Substitutions in a nanobody against a bacterial MpsC domain protein

The target was a bacterial Na+-translocating membrane potential-generating system MpsC domain-containing protein: MKNSIPRGEAEHQISQAIIRFEQEYMGRGPEEVRTVIFDDIIFVRLKGVLTPAEKQLANTEDNQKGRSLIKQVRQELLEKARPLLERIIIDITGCEIVSLHTDISIATGERVIIFTLVRALKFNA

The starting binder was a 115-residue nanobody: QLQLVESGGGLVQAGGSMRLSCAASRNIFFMTMGWHRQAPGKQRELVAKIFITRTDYADSVKGRFTISRDNTKNTVYLQMNSLKVEDTAVYYCAAYDIMFELDYWGQGTQVTVSS

The two are predicted to dock like this:
Amino acid sequence: MKNSIPRGEAEHQISQAIIRFEQEYMGRGPEEVRTVIFDDIIFVRLKGVLTPAEKQLANTEDNQKGRSLIKQVRQELLEKARPLLERIIIDITGCEIVSLHTDISIATGERVIIFTLVRALKFNA
Amino acid sequence: QLQLVESGGGLVQAGGSMRLSCAASRNIFFMTMGWHRQAPGKQRELVAKIFITRTDYADSVKGRFTISRDNTKNTVYLQMNSLKVEDTAVYYCAAYDIMFELDYWGQGTQVTVSS
Repeated sequence: MKNSIPRGEAEHQISQAIIRFEQEYMGRGPEEVRTVIFDDIIFVRLKGVLTPAEKQLANTEDNQKGRSLIKQVRQELLEKARPLLERIIIDITGCEIVSLHTDISIATGERVIIFTLVRALKFNA
Repeated sequence: QLQLVESGGGLVQAGGSMRLSCAASRNIFFMTMGWHRQAPGKQRELVAKIFITRTDYADSVKGRFTISRDNTKNTVYLQMNSLKVEDTAVYYCAAYDIMFELDYWGQGTQVTVSS
């Protein structure tokens, strides 16, 4: 099936859906979300994703345990959210997901989400 | 907790139209919303479902029924056209939260299609 929307519109819709997901389930919207679609990959970069409490925990002087705990909690939350996030991508792109990869940088407050698709996306001009 | 309240049911002649509404008590944007029905002596069956913009319909209602949603009102609709006597059932609104694997159900509204 052909994708009936332009690449930039699909990228925008994904970014907006991710912002809304963060607001509704994480309690704060990120400062920035950028989405890039390339072949069979959807790359989403979020900035400003840590809560004030997480920033406090991450910035203590002996902070390795606090940062590790934040990463563990965020991993557990993403595993719960994986089916929802995949359904969002399918709704917007019409393409099934092969895999989802993510990590969060506690030091910078950034998250990366990468979706891989069963096929390369084709867009109208 | 999510509460679902159906409205719009009643008596309608065959060939007629009816619109069901389902008001949700909170945000339903990321939920799969649906309508199910149960005729007397039969099992409950899915009629239509919607997630964000993607819809799916039972074969028996395709082309006659349309599911839609208004996210600003947290409301889902079922527009039923060209009604048949076999559409007579109790219609239930349902919500599924895939993230937490929770189902929510309304109490149902009766639709009766007379010949």

The site was a largely helical surface. From the binder's CDR1, Asn27 hydrogen-bonded to target Glu24, Phe29 lay against Arg20, and Phe30 sat among Arg20, Phe21, Glu24, Tyr25, Leu84 and Ile88. In CDR2, Phe51 covered target Leu84, Arg87 and Ile88, while Ile52, Thr53 and Arg54 gathered around target Asp91. In CDR3, Ile98 met target Pro83 and Leu84, Met99 reached Tyr25, Lys80 and Ala81, and Phe100 leaned on Tyr25.

Numbering is sequential along each chain. All structures and binding effects here, however plausible, were computed and not measured.

Candidate 1. D97N with F100I, both in CDR3, was worth a look, because the pair was predicted to leave binding about where it started. Asp97 had only grazed target Tyr25 and Phe100 had rested on it, whereas neither replacement held a lasting contact. New contacts from binder Arg54 to the target Asp91 backbone and from Met99 to target Leu84 may have compensated. The starting sequence remained the working design.

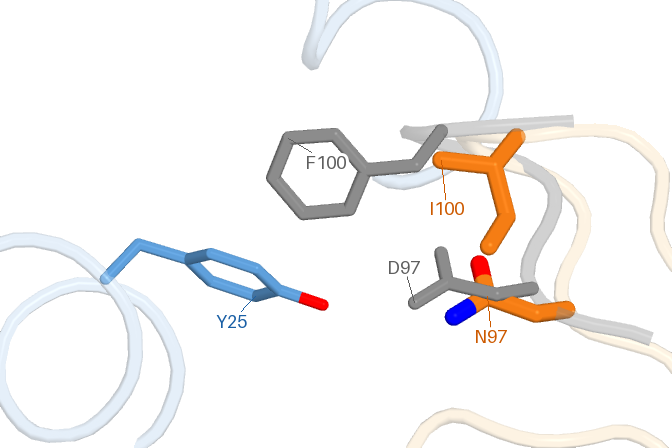
D97N and F100I beside target Tyr25, with old side chains in gray, new ones in orange and the target in blue. Each close-up shows one of several predicted models, with close polar atoms joined by dashes; the text follows the consensus of the predictions, so the two can differ.

Candidate 2. In silico, F29W in CDR1 with T53N in CDR2 hardly altered affinity. Tryptophan lay on target Arg20 as phenylalanine had, and Asn53 still hydrogen-bonded to target Asp91, though its backbone bond was gone. Neither substitution was kept.

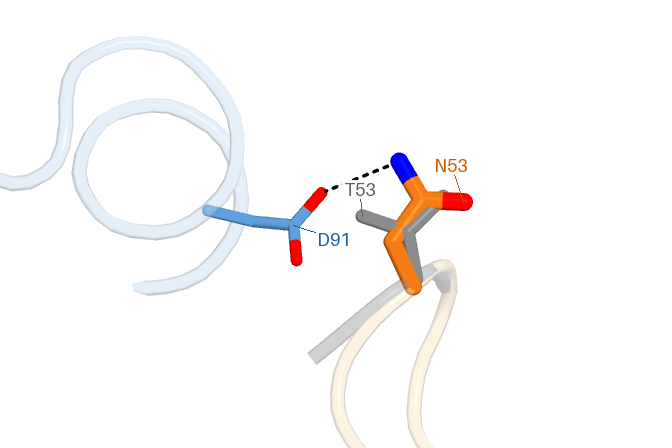
T53N beside target Asp91.

Candidate 3. Swapping in F30W and T53R left the nanobody a far weaker predicted binder. No reliable complex emerged, so the new contacts could not be read. Enlarging the enclosed Phe30 ring and replacing a partner of target Asp91 were both possible causes.

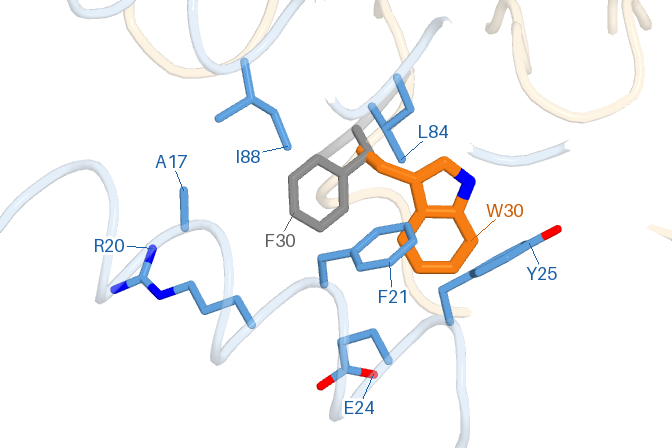
F30W among target Ala17, Arg20, Phe21, Glu24, Tyr25, Leu84 and Ile88.

Candidate 4. I52R in CDR2 deserved a look for how little it moved predicted binding. Arginine preserved the isoleucine's contact with target Asp91 and added a salt bridge to it. The cost of desolvating the charges perhaps cancelled their attraction, and Ile52 stayed.

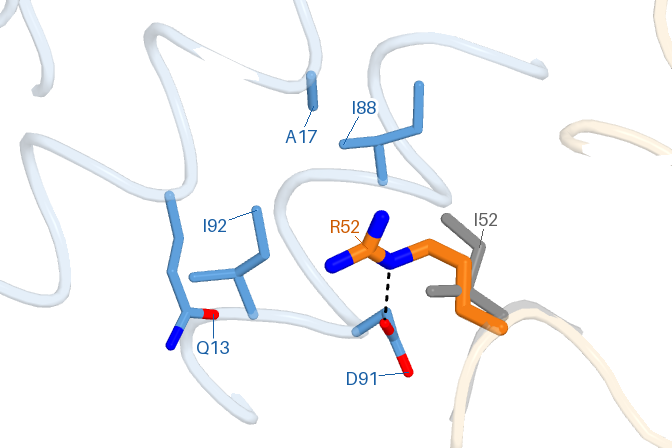
I52R near target Gln13, Ala17, Ile88, Asp91 and Ile92.

Candidate 5. By computation, F30Y lowered affinity sharply. The binder could no longer be placed with confidence. Since tyrosine differs only by a hydroxyl, the largely apolar niche around target Phe21, Leu84 and Ile88 probably accommodated the extra length or polarity poorly.

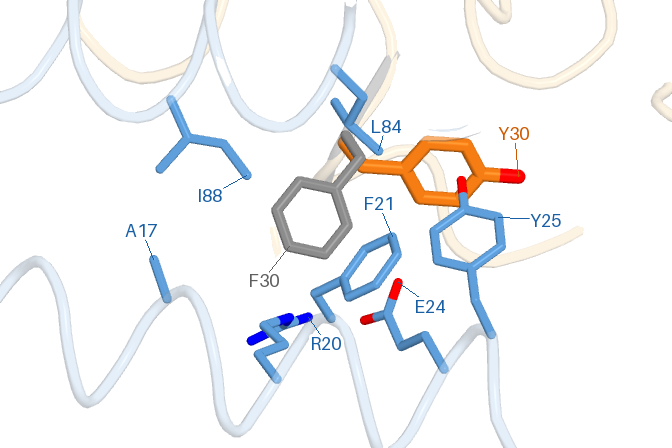
F30Y laid onto the earlier design's pose, among target Ala17, Arg20, Phe21, Glu24, Tyr25, Leu84 and Ile88.

Candidate 6. Introducing F29D and I98V gave a weaker binder in the model. Its placement was uncertain, and the two effects could not be separated. The pair removed the ring lying on target Arg20 and shortened the side chain against Pro83 and Leu84, so lost packing was a reasonable guess.

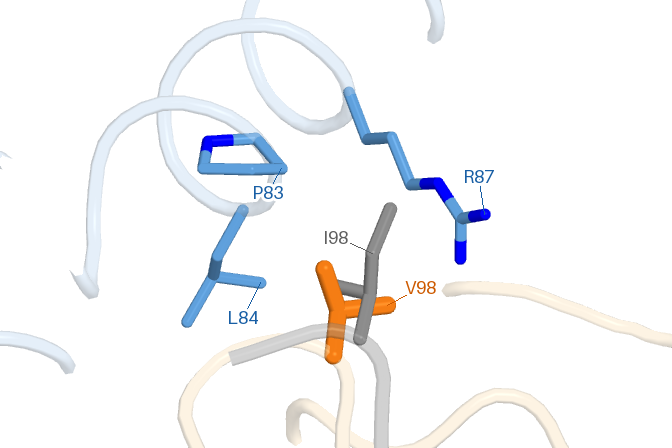
I98V near target Pro83, Leu84 and Arg87.

Candidate 7. T53S with D97E merited attention, because it improved predicted binding. Ser53 retained a hydrogen bond to target Asp91 but not the backbone one. Glu97, a methylene longer than aspartate, hydrogen-bonded to target Tyr25, which Asp97 had merely brushed. That reach may have helped, although neither substitution was tested alone. This became the working design.

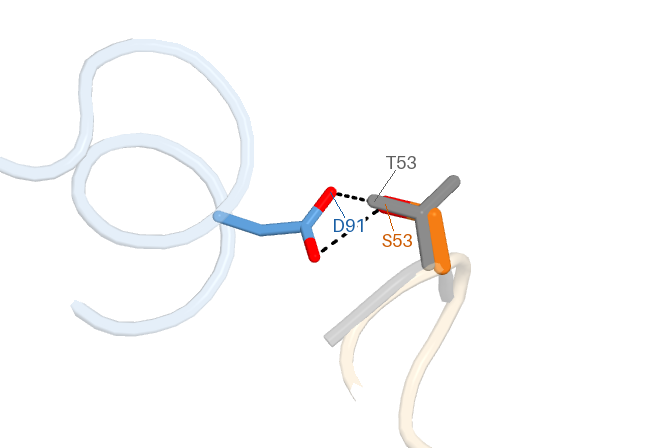
T53S beside target Asp91.

Candidate 8. In silico, I52L with S53T left affinity essentially unchanged. Leu52 touched target Ile88 as well as Asp91, and threonine bonded to Asp91 as serine had. The two small hydroxyl side chains appeared interchangeable, and the working design kept Ile52 and Ser53.

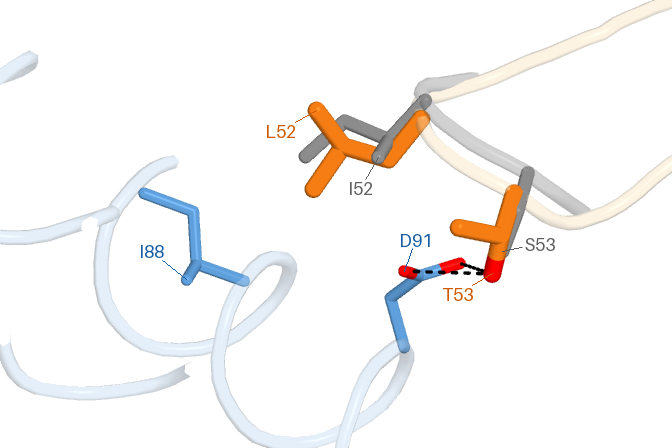
I52L and S53T beside target Ile88 and Asp91.

Candidate 9. With I52L and M99A swapped in, the nanobody was expected to bind far more weakly. Leu52 behaved as before, but where Met99 had spanned target Tyr25, Lys80 and Ala81, alanine reached only Tyr25. Binder Phe51 also lost target Ile88. Because Leu52 had just been tolerated, losing the long apolar methionine was the likelier cause.

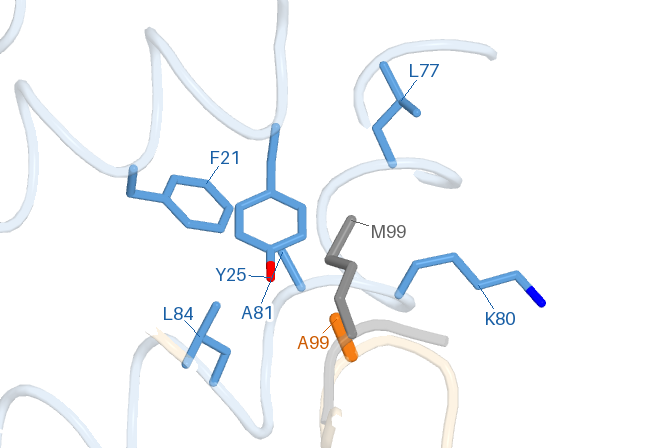
M99A among target Phe21, Tyr25, Leu77, Lys80, Ala81 and Leu84.

Candidate 10. I52N with M99D was of interest because it severely impaired modelled binding. There was no dependable structure to inspect. Both substitutions traded apolar side chains for polar ones, and a short carboxylate would presumably be costly to bury where methionine had lain.

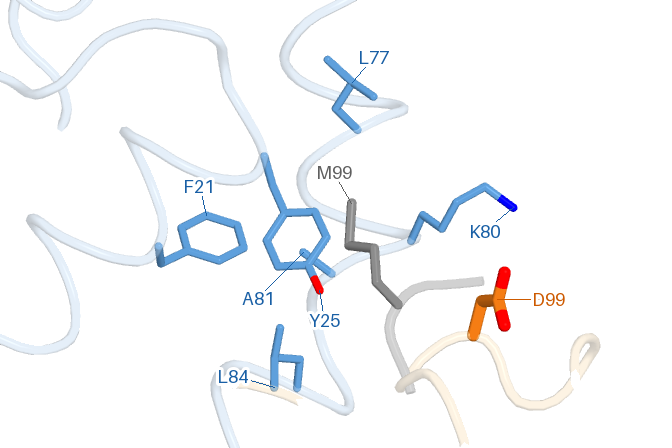
M99D laid onto the earlier design's pose, among target Phe21, Tyr25, Leu77, Lys80, Ala81 and Leu84.

Candidate 11. In the calculation, F51A in CDR2 greatly reduced affinity. No convincing binding mode remained. The ring had covered target Leu84, Arg87 and Ile88, and a methyl group probably could not replace that broad hydrophobic contact.

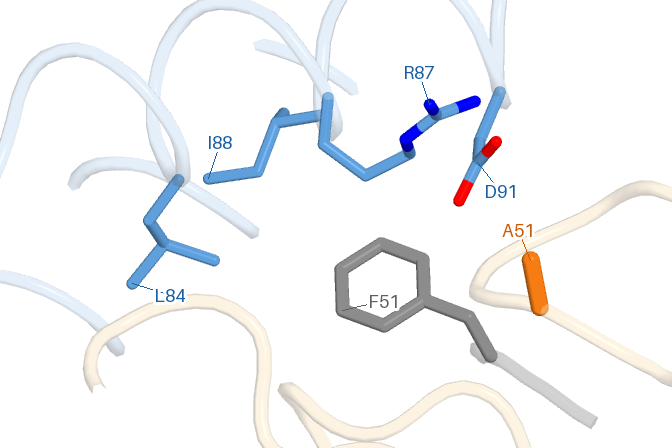
F51A near target Leu84, Arg87, Ile88 and Asp91.

Candidate 12. Putting M31A into CDR1 produced a weaker predicted binder. Neither residue made sustained contact with the target, so direct contacts did not explain the result. The bond from binder Glu97 to target Tyr25 disappeared, suggesting that Met31 might support the shape of the loops.

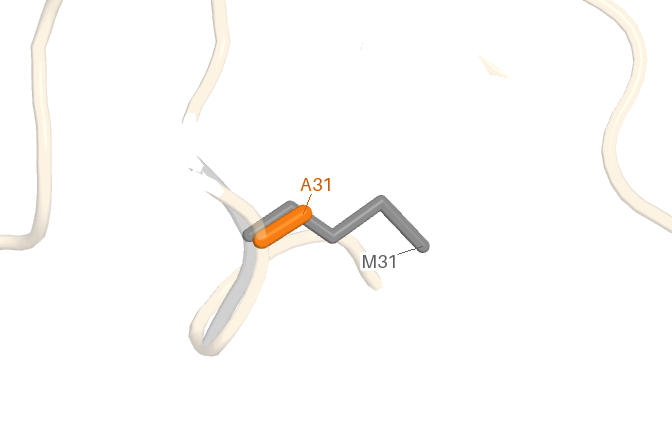
M31A, with no target residue close enough to be drawn.

Candidate 13. T32E in CDR1 was worth examining, because it strengthened predicted binding. Threonine had scarcely reached target Arg87, whereas glutamate formed a salt bridge with it. The longer acidic side chain seemed to turn a nearly idle position into a useful one, and Glu32 joined Ser53 and Glu97 in the working design.

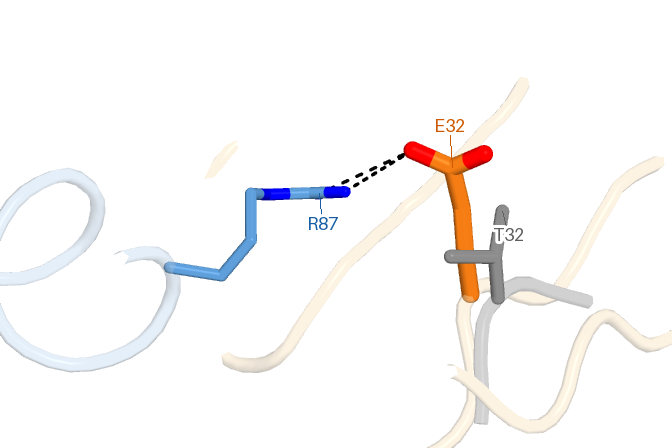
T32E beside target Arg87.

Candidate 14. In silico, S53T with I98P lowered affinity. Thr53 preserved the bonding to target Asp91, by now including the backbone bond again. Pro98 kept the isoleucine's contacts with target Leu84 and Arg87 but lost Pro83. Elsewhere, binder Arg54 lost its bond to the Asp91 backbone, while Asn27 settled against target Glu24. Given the earlier tolerance of threonine, proline's shorter reach and constrained backbone were the stronger suspects.

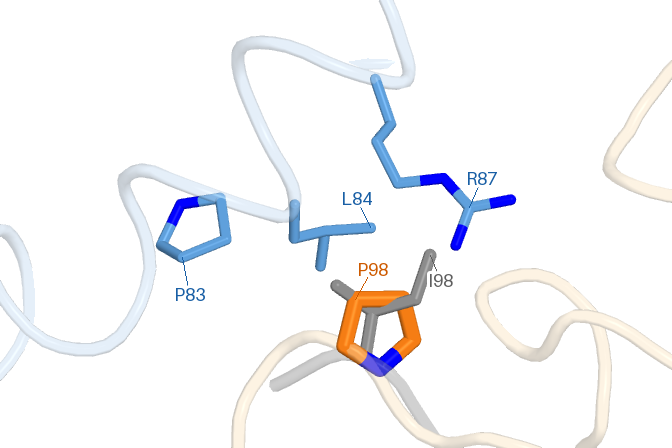
I98P near target Pro83, Leu84 and Arg87.

Candidate 15. Swapping in F30W, this time alone, left a weaker binder in the model. The indole retained the phenylalanine's contacts, reached target Ala17 and hydrogen-bonded to Glu24. However, binder Asn27 and Glu97 lost their respective bonds to target Glu24 and Tyr25, as though the larger ring fitted at its neighbours' expense.

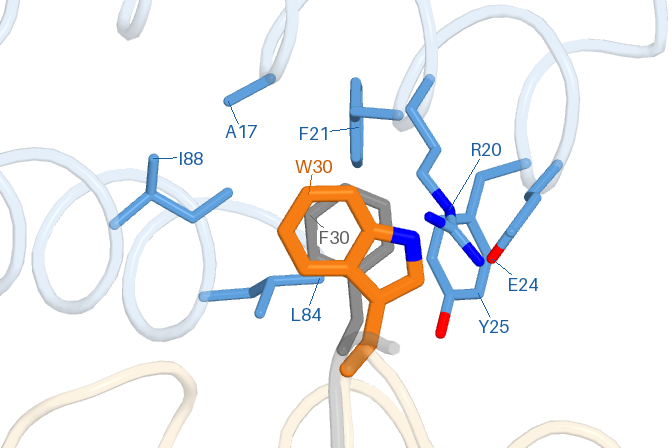
F30W surrounded by target Ala17, Arg20, Phe21, Glu24, Tyr25, Leu84 and Ile88.

Candidate 16. S53K with M99P was notable for a large loss of predicted binding. Lys53 held target Asp91 through its backbone only, and binder Phe51 lost touch with that aspartate. Pro99 met target Tyr25 and Leu84 but gave up Lys80 and Ala81. This again suggested a need for methionine's reach, although position 99 was never changed alone.

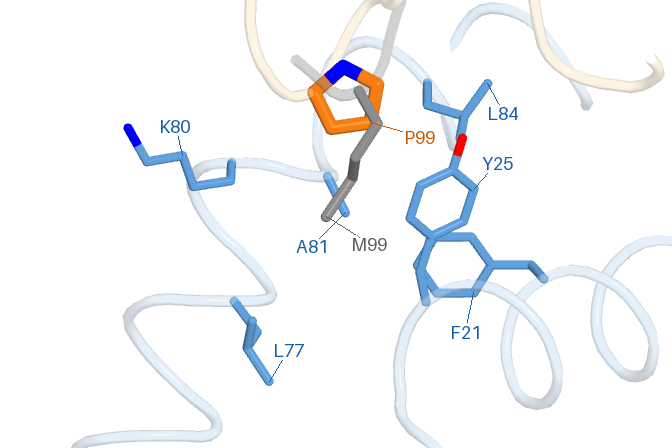
M99P among target Phe21, Tyr25, Leu77, Lys80, Ala81 and Leu84.

Candidate 17. By computation, S53Y with E101G raised affinity. Tyr53 gave up serine's side-chain bond to target Asp91, kept the backbone bond, and laid its ring against target Gln13 and Ile92. Binder Ile52 gained a backbone bond to Asp91, while Phe51 lost target Leu84 and Glu97 its bond to Tyr25. The new aromatic packing was a plausible explanation, but CDR3 position 101, with no persistent contact before or after, could have acted indirectly. Both substitutions entered the working design.

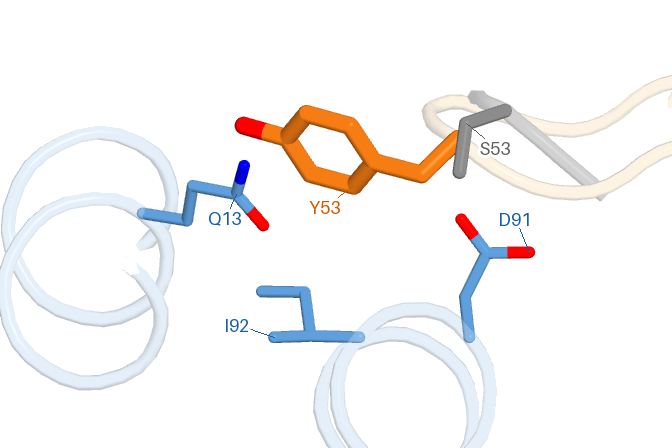
S53Y near target Gln13, Asp91 and Ile92.

Candidate 18. Introducing F30Y into this background gave a weaker predicted binder. Tyrosine kept most of the phenylalanine's packing and hydrogen-bonded to the backbone of target Ala17, but lost Glu24, while binder Ile52 picked up target Ile88. The new bond apparently did not repay the cost of accommodating the hydroxyl, and Phe30 stayed.

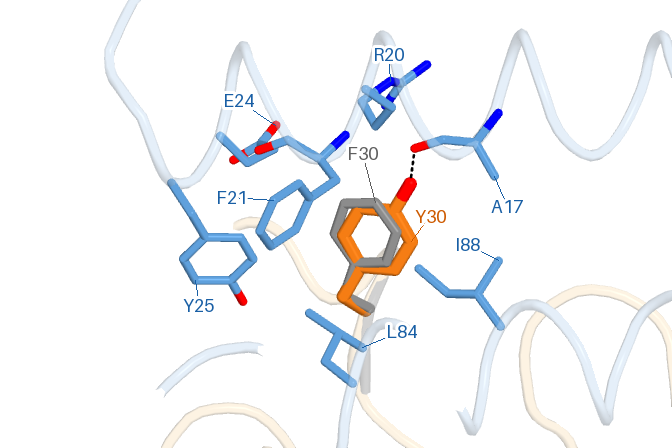
F30Y among target Ala17, Arg20, Phe21, Glu24, Tyr25, Leu84 and Ile88.

The best design was candidate 17, which carried T32E, T53Y, D97E and E101G relative to the start. Its interface was modelled with confidence, and it was predicted to bind far better than the starting nanobody.

Its sequence was: QLQLVESGGGLVQAGGSMRLSCAASRNIFFMEMGWHRQAPGKQRELVAKIFIYRTDYADSVKGRFTISRDNTKNTVYLQMNSLKVEDTAVYYCAAYEIMFGLDYWGQGTQVTVSS

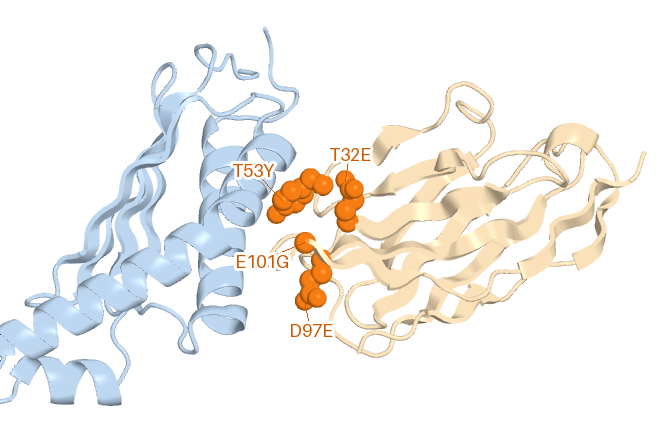
The final complex, with the target in pale blue, the binder in pale orange and side chains that differ from the start as orange spheres.

For this target, the predictions favored a hydrophobic centre on the binder: phenylalanine at 30 against target Phe21, Tyr25, Leu84 and Ile88, phenylalanine at 51 over Arg87 and Ile88, and, judging from paired substitutions, isoleucine at 98 and methionine at 99. Around it they favored glutamate at 32 facing target Arg87 and a CDR2 backbone bonded to target Asp91. Binder Tyr53, Glu97 and Gly101 each arrived in a favorable pair, so their separate worth was less certain, while position 52 accepted leucine or arginine without evident gain. The changes to avoid were a larger or hydroxylated ring at 30, truncation of Phe51 or Met31, and probably valine or proline at 98 and any short, acidic or rigid replacement for Met99.